# Shaping a minibinder for a flavin reductase family protein

The starting design is a largely helical, 87-residue minibinder that rests against the strands and loops of a flavin reductase family protein from a Syntrophomonadaceae bacterium. All structures here are computer-generated, and all effects on binding are predicted from them, not measured.

Target sequence: MLEQLPRGAFLSVRAGDKINTMTIGWGAIGCIWFKPVLMVMVRYSRFTYELMEQASEFSVCVPMDNSFKKELGIAGTKSGRDIDKFEELNLTIGPGQATDAPVIDGCGLVYECRTVFRQEMNPEYLDPAIKAKYYADDNYHVLYFGEIVASYKNK

Starting design: GEEELLDFLLSFAKPLDENLTREEKIVHFLEAFVVAARSGFQINFGPEAKPLLKELFEKYFEKLKKDPDFPFKTLEEALKFLEEVYQ

The binder's second helix lies across target Val62, Met64 and Leu109. Binder Gln42 and Asn44 form a short strand paired with the backbone of target Gly27 and Ile29, while binder Glu31, Asp67 and Asp69 form salt bridges with target lysines.

## The second helix and the loop before it

Binder Leu16, in a loop, rests against target Gln97 and Tyr152. What does Leu16Asp do?

Result: The design ranks lower than the start, which remains the current lead. The model cannot place it reliably, but a charged carboxylate is probably a poor replacement for leucine beside an aromatic ring.

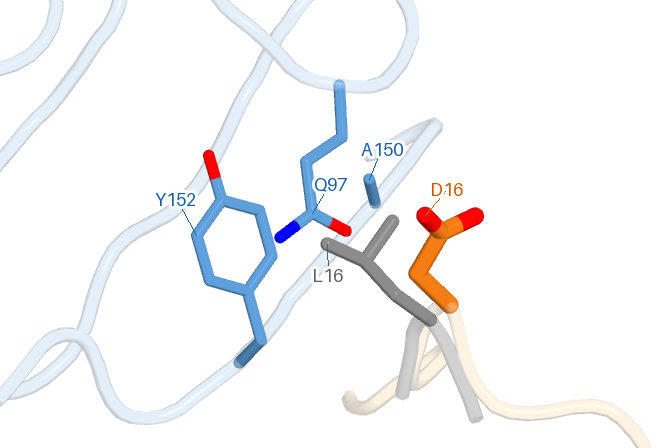
Leu16Asp near target Gln97, Ala150 and Tyr152, with the old side chain gray, the new one orange and target residues blue. Only one of the repeated predictions is pictured each time, with dashes for its possible hydrogen bonds; the text goes by what most predictions agree on, which may be fewer bonds.

Binder His28, on the second helix, touches target Tyr152 and hydrogen-bonds to the backbone of target Ser151. How does His28Phe fare?

Result: It is expected to enhance affinity and becomes the current lead. Phenylalanine gives up the hydrogen bond but contacts target Leu109, Ser151 and Tyr152, and binder Phe12 and Lys14 gain backbone hydrogen bonds to that serine. This patch seems to prefer a nonpolar ring.

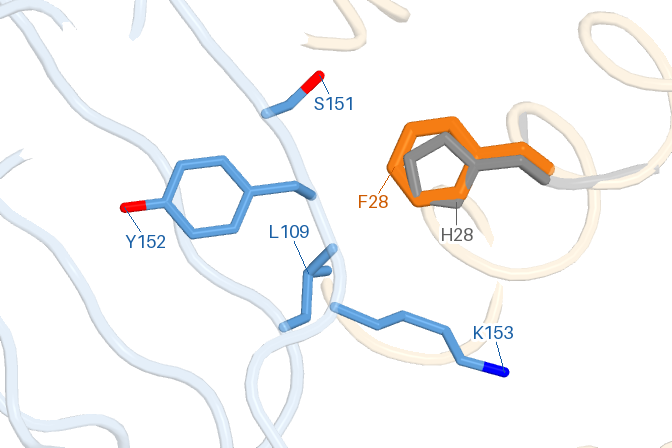
His28Phe beside target Leu109, Ser151, Tyr152 and Lys153.

Binder Ala32, Ala36 and Glu84 touch target Leu109, Tyr111 and Leu2, respectively. What happens with Ala32Arg, Ala36Tyr and Glu84Lys together?

Result: The predicted effect is strongly negative, and none is kept. No dependable binding arrangement emerges. Crowding or buried charge at the former alanines is plausible, but the substitutions cannot be judged separately.

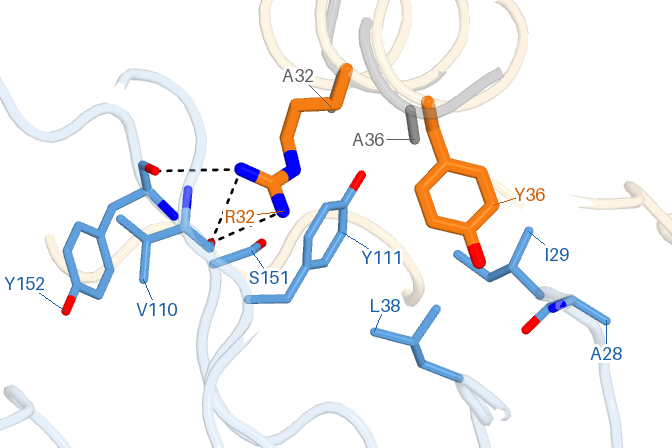
Ala36Tyr and Ala32Arg among target residues including Ile29, Leu38, Tyr111 and Tyr152.

Binder Val35 sits against target Val62, Met64 and Leu109. What follows from Val35Ala?

Result: The design ranks about level with the current lead, so valine stays. Alanine reaches only target Met64, while binder Ser39 gains a hydrogen bond to the backbone of target Gly8, which may offset the lost contacts.

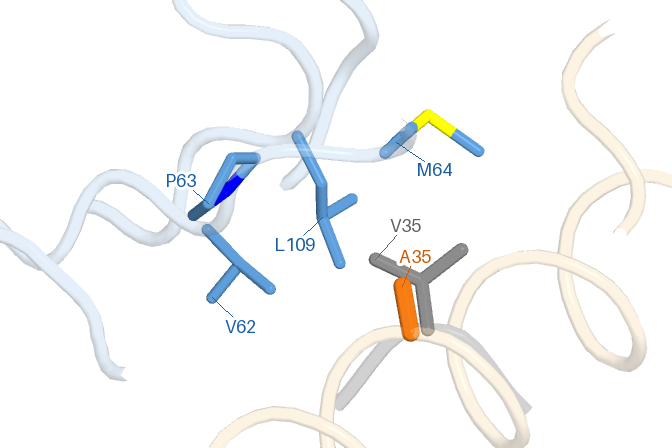
Val35Ala facing target Val62, Pro63, Met64 and Leu109.

## The short strand and the fourth helix

Binder Ile43, in the short strand, grazes target Ile29. How does Ile43Tyr compare?

Result: It is predicted to weaken binding and is dropped. Tyrosine meets target Ile29 more fully, but binder Ala36 and Glu84 lose contact with target Tyr111 and Leu2. The larger ring may shift how the binder sits.

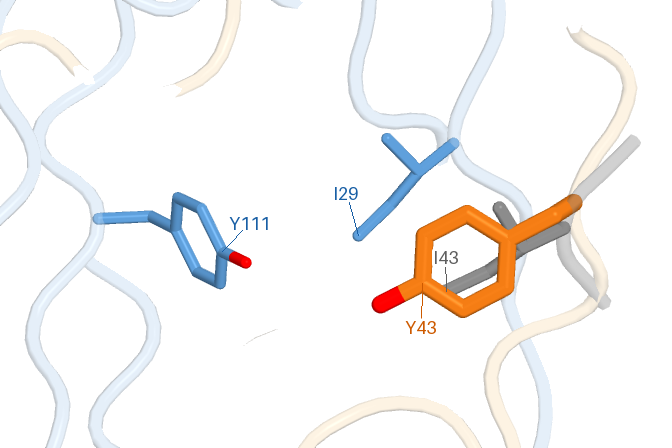
Ile43Tyr near target Ile29 and Tyr111.

Binder Glu84, on the fourth helix, lies against target Leu2. What is the effect of Glu84Tyr?

Result: Predicted binding is essentially unchanged, and glutamate stays. Tyrosine only brushes target Glu3, suggesting that this position contributes little in the current lead.

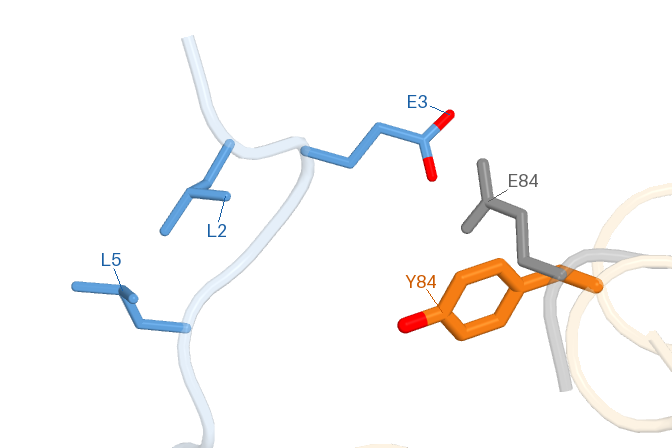
Glu84Tyr near target Leu2, Glu3 and Leu5.

## Along the second helix

Binder Ser39 shares a backbone hydrogen bond with target Gly8. What does Ser39Ala change?

Result: This design is more likely to bind, by the model, and becomes the current lead, alongside the retained Phe28. The backbone bond persists and no new contact explains the gain. Alanine's greater preference for helices may help.

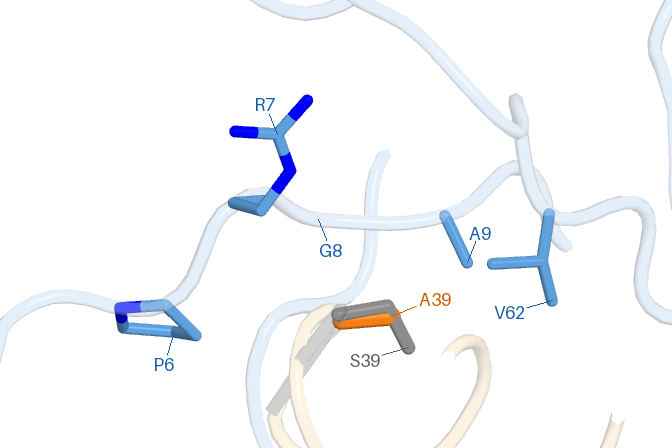
Ser39Ala beside target Pro6, Arg7, Gly8, Ala9 and Val62.

Binder Phe28 now contacts target Leu109, Ser151, Tyr152 and Lys153. Where does Phe28Tyr rank?

Result: It ranks lower, so phenylalanine stays. Tyrosine hydrogen-bonds to the backbone of target Lys153 but leaves Leu109 and Ser151. As with histidine, a polar bond appears to be worth less here than nonpolar contact with the leucine.

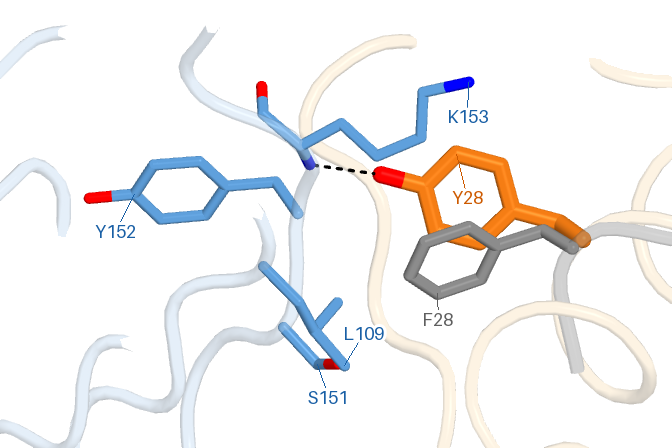
Phe28Tyr beside target Leu109, Ser151, Tyr152 and Lys153.

## The margins of the interface

Binder Leu20 is a loop residue with no consistent target contact. What comes of Leu20Tyr?

Result: The predicted effect is about neutral, and the current lead stands. Tyrosine finds no lasting partner either, probably because the position is too far from the target.

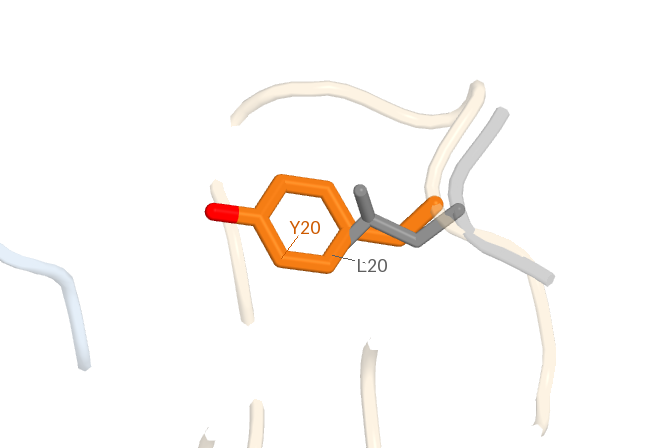
Leu20Tyr, with no target residue near enough to draw.

Binder Phe81, on the fourth helix, touches target Leu2 in the starting design but has no persistent contact in the current lead. How does Phe81Ala fare?

Result: The substitution is expected to reduce affinity and is set aside. Alanine also lacks a stable target contact, so the interface does not explain the drop. The ring may support the binder's own fold.

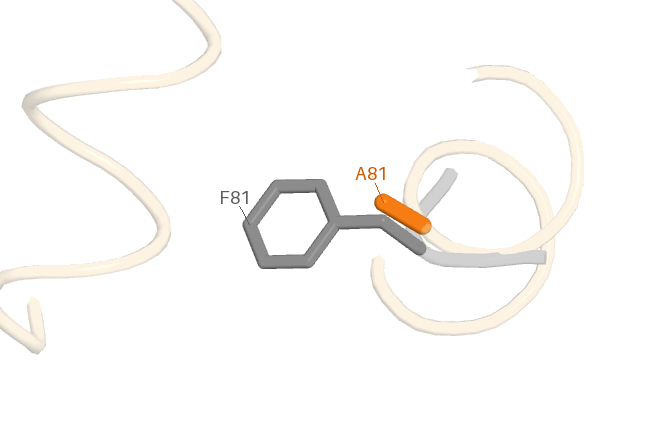
Phe81Ala, with no target residue within drawing distance.

## Around target Ile29

Binder Phe41 nestles among target Ile24, Gly27, Ala28, Ile29, Leu38 and Val60. Binder Asn44 pairs with the backbone of target Ile29, and binder Glu84 touches target Leu2. What do Phe41Tyr, Asn44Tyr and Glu84Ala do together?

Result: The design is far less likely to bind, by the model, and is discarded. Its placement on the target is uncertain. A hydroxyl in the nonpolar surroundings of binder position 41 could be costly, although the other substitutions may share the blame.

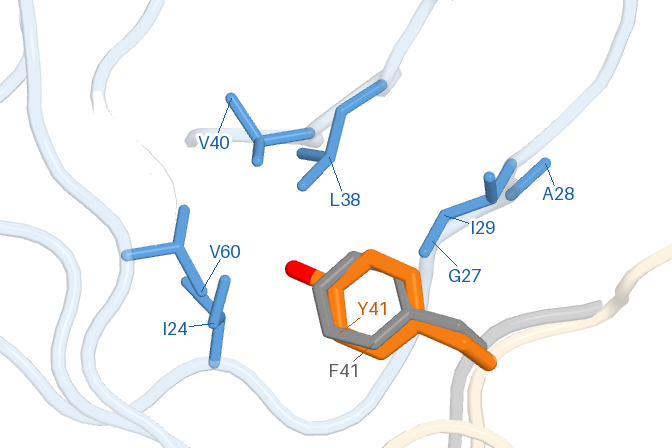
Phe41Tyr among target residues including Ile24, Ile29, Leu38 and Val60.

Binder Phe12, on the first helix, covers target Ile29, Gly30, Cys31 and Pro36, and its backbone bonds to target Ser151. What about Phe12Tyr?

Result: It ranks about the same, and phenylalanine is retained. Tyrosine keeps only target Pro36, while the backbone of binder Ala13 takes up a bond to Ser151. The contacts do not show why the losses cost so little.

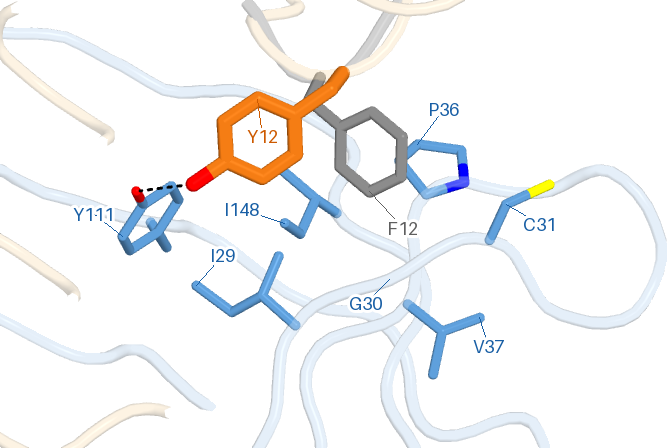
Phe12Tyr near target residues including Ile29, Cys31, Pro36 and Ile148.

## The target's amino terminus and nearby strands

Binder Ala36 skims target Ile29, Leu109 and Tyr111. Binder Arg38 touches target Arg7 and bonds to its backbone, bringing like charges close, while binder Phe81 has no regular partner. What happens with Ala36Met, Arg38Gly and Phe81Ala?

Result: The combination is predicted to strengthen binding greatly and becomes the current lead. Binder Met36 settles against target Leu109 and Tyr111, binder Gly38 lightly meets the amino-terminal segment, and binder Ala37 and Ala81 reach target Leu2. Methionine may fill a nonpolar gap, while losing arginine may ease repulsion and make room. No single substitution can take the credit, and Phe81Ala alone ranks lower.

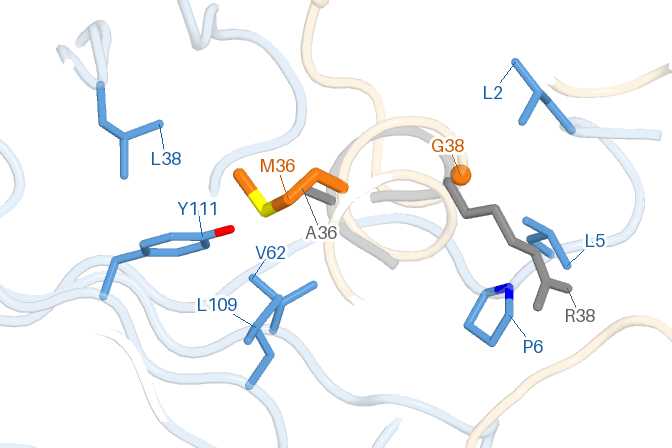
Ala36Met and Arg38Gly near target residues including Leu2, Leu5, Leu109 and Tyr111.

Binder Gly38 brushes target Leu2, Leu5, Pro6 and Arg7, binder Ala39 bonds to the backbone of target Gly8, and binder Ala81 meets target Leu2. How do Gly38Arg, Ala39Ser and Ala81Phe compare?

Result: The design ranks far lower, and the current lead stands. Binder Arg38 only grazes target Pro6 and Arg7, and binder positions 37 and 81 lose target Leu2, though the Gly8 bond survives. Met36 is still present, so it seems insufficient without the smaller residues as a group.

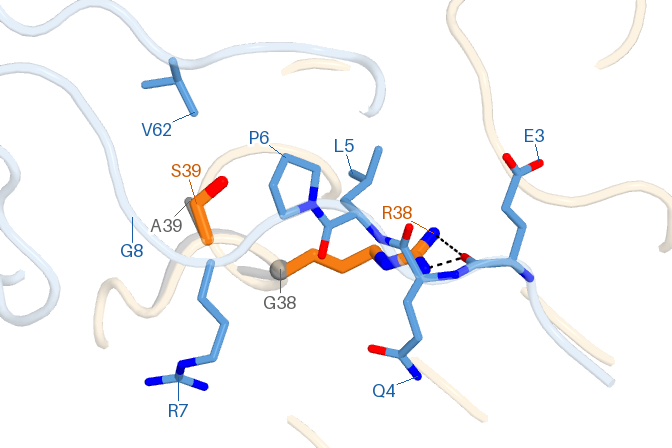
Ala39Ser and Gly38Arg beside target Glu3 through Gly8 and Val62.

Binder Glu84 now touches target Met1 and Leu2 and hydrogen-bonds to their backbone. What does Glu84Tyr do in this setting?

Result: The predicted effect is negative, so glutamate stays. Tyrosine contacts target Leu2 but makes none of those hydrogen bonds. The same substitution is probably neutral in the earlier design because glutamate has no such bonds to lose there.

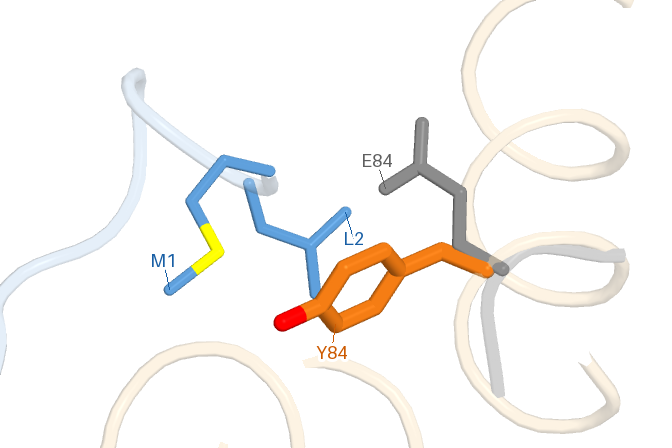
Glu84Tyr beside target Met1 and Leu2.

Binder Phe45, in the loop after the short strand, leans on target Gly30. What is the effect of Phe45Ile?

Result: Expected affinity hardly moves, and the substitution is not adopted. Isoleucine makes only faint contact with target Gly30, while binder Met36 gains target Ile29. An aromatic ring seems dispensable here.

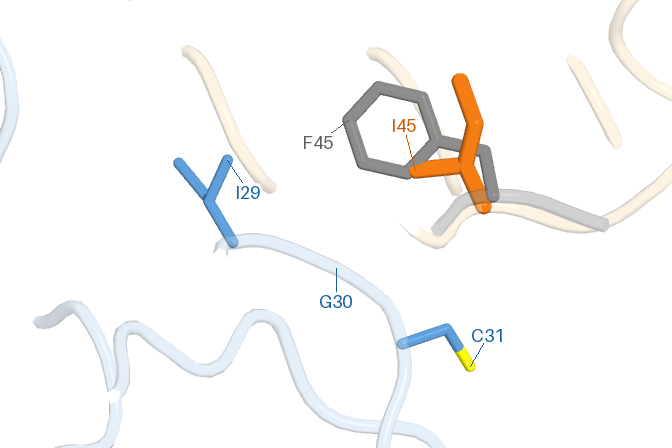
Phe45Ile near target Ile29, Gly30 and Cys31.

Binder Ala37, on the second helix, sits against target Leu2. How does Ala37Met fare?

Result: It is expected to reduce affinity sharply, so alanine stays. Methionine merely grazes target Leu2 and Leu5, binder Ala39 loses its backbone bond to target Gly8, and binder Phe41 loses target Ala9. The longer side chain likely pushes the target's amino-terminal segment away.

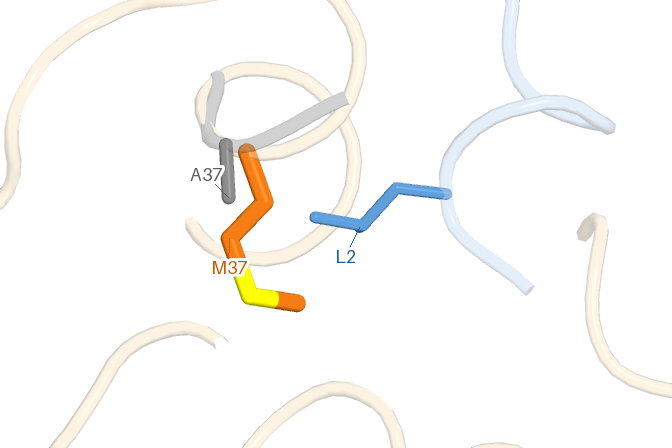
Ala37Met beside target Leu2.

## The whole interface

The best design carries His28Phe, Ala36Met, Arg38Gly, Ser39Ala and Phe81Ala. It ranks far higher than the start, and its interface is predicted with confidence.

Final design: GEEELLDFLLSFAKPLDENLTREEKIVFFLEAFVVMAGAGFQINFGPEAKPLLKELFEKYFEKLKKDPDFPFKTLEEALKALEEVYQ

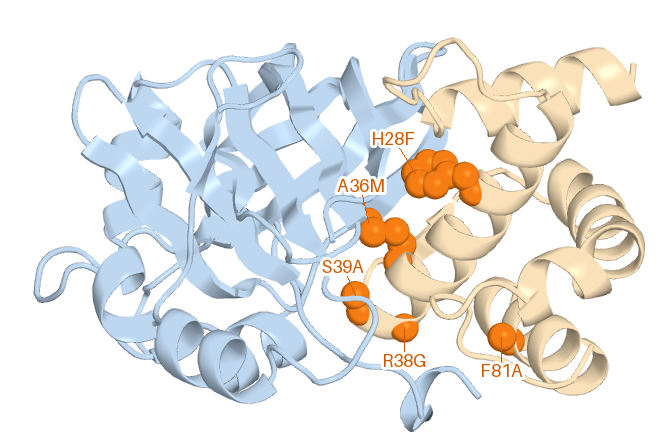
The final complex, with the target pale blue, the binder pale orange and side chains that differ from the start as orange spheres.

What does this target want from a binder? The predictions favor nonpolar cover for target Leu109, Tyr111 and Tyr152, supplied by binder Phe28, Leu16 and, as part of a combined change, Met36. Near the target's amino terminus they favor small binder residues: alanine at 37 and 39, with Gly38 and Ala81 supported only in combination. Binder Glu84 can then offer its carboxylate to the backbone of target Met1 and Leu2.

The modelled interface also retains binder Phe41 in its nonpolar pocket, backbone pairing through binder Gln42 and Asn44, and acidic partners for target Lys153 and Lys155, though no design tests these individually. Binder positions 12, 20, 35 and 45 tolerate the substitutions tried.

The predictions argue against aspartate at binder position 16, polar rings at 28, a long side chain at 37, and tyrosine at 43 or in place of a hydrogen-bonded Glu84. They also favor judging a substitution afresh whenever its surroundings change.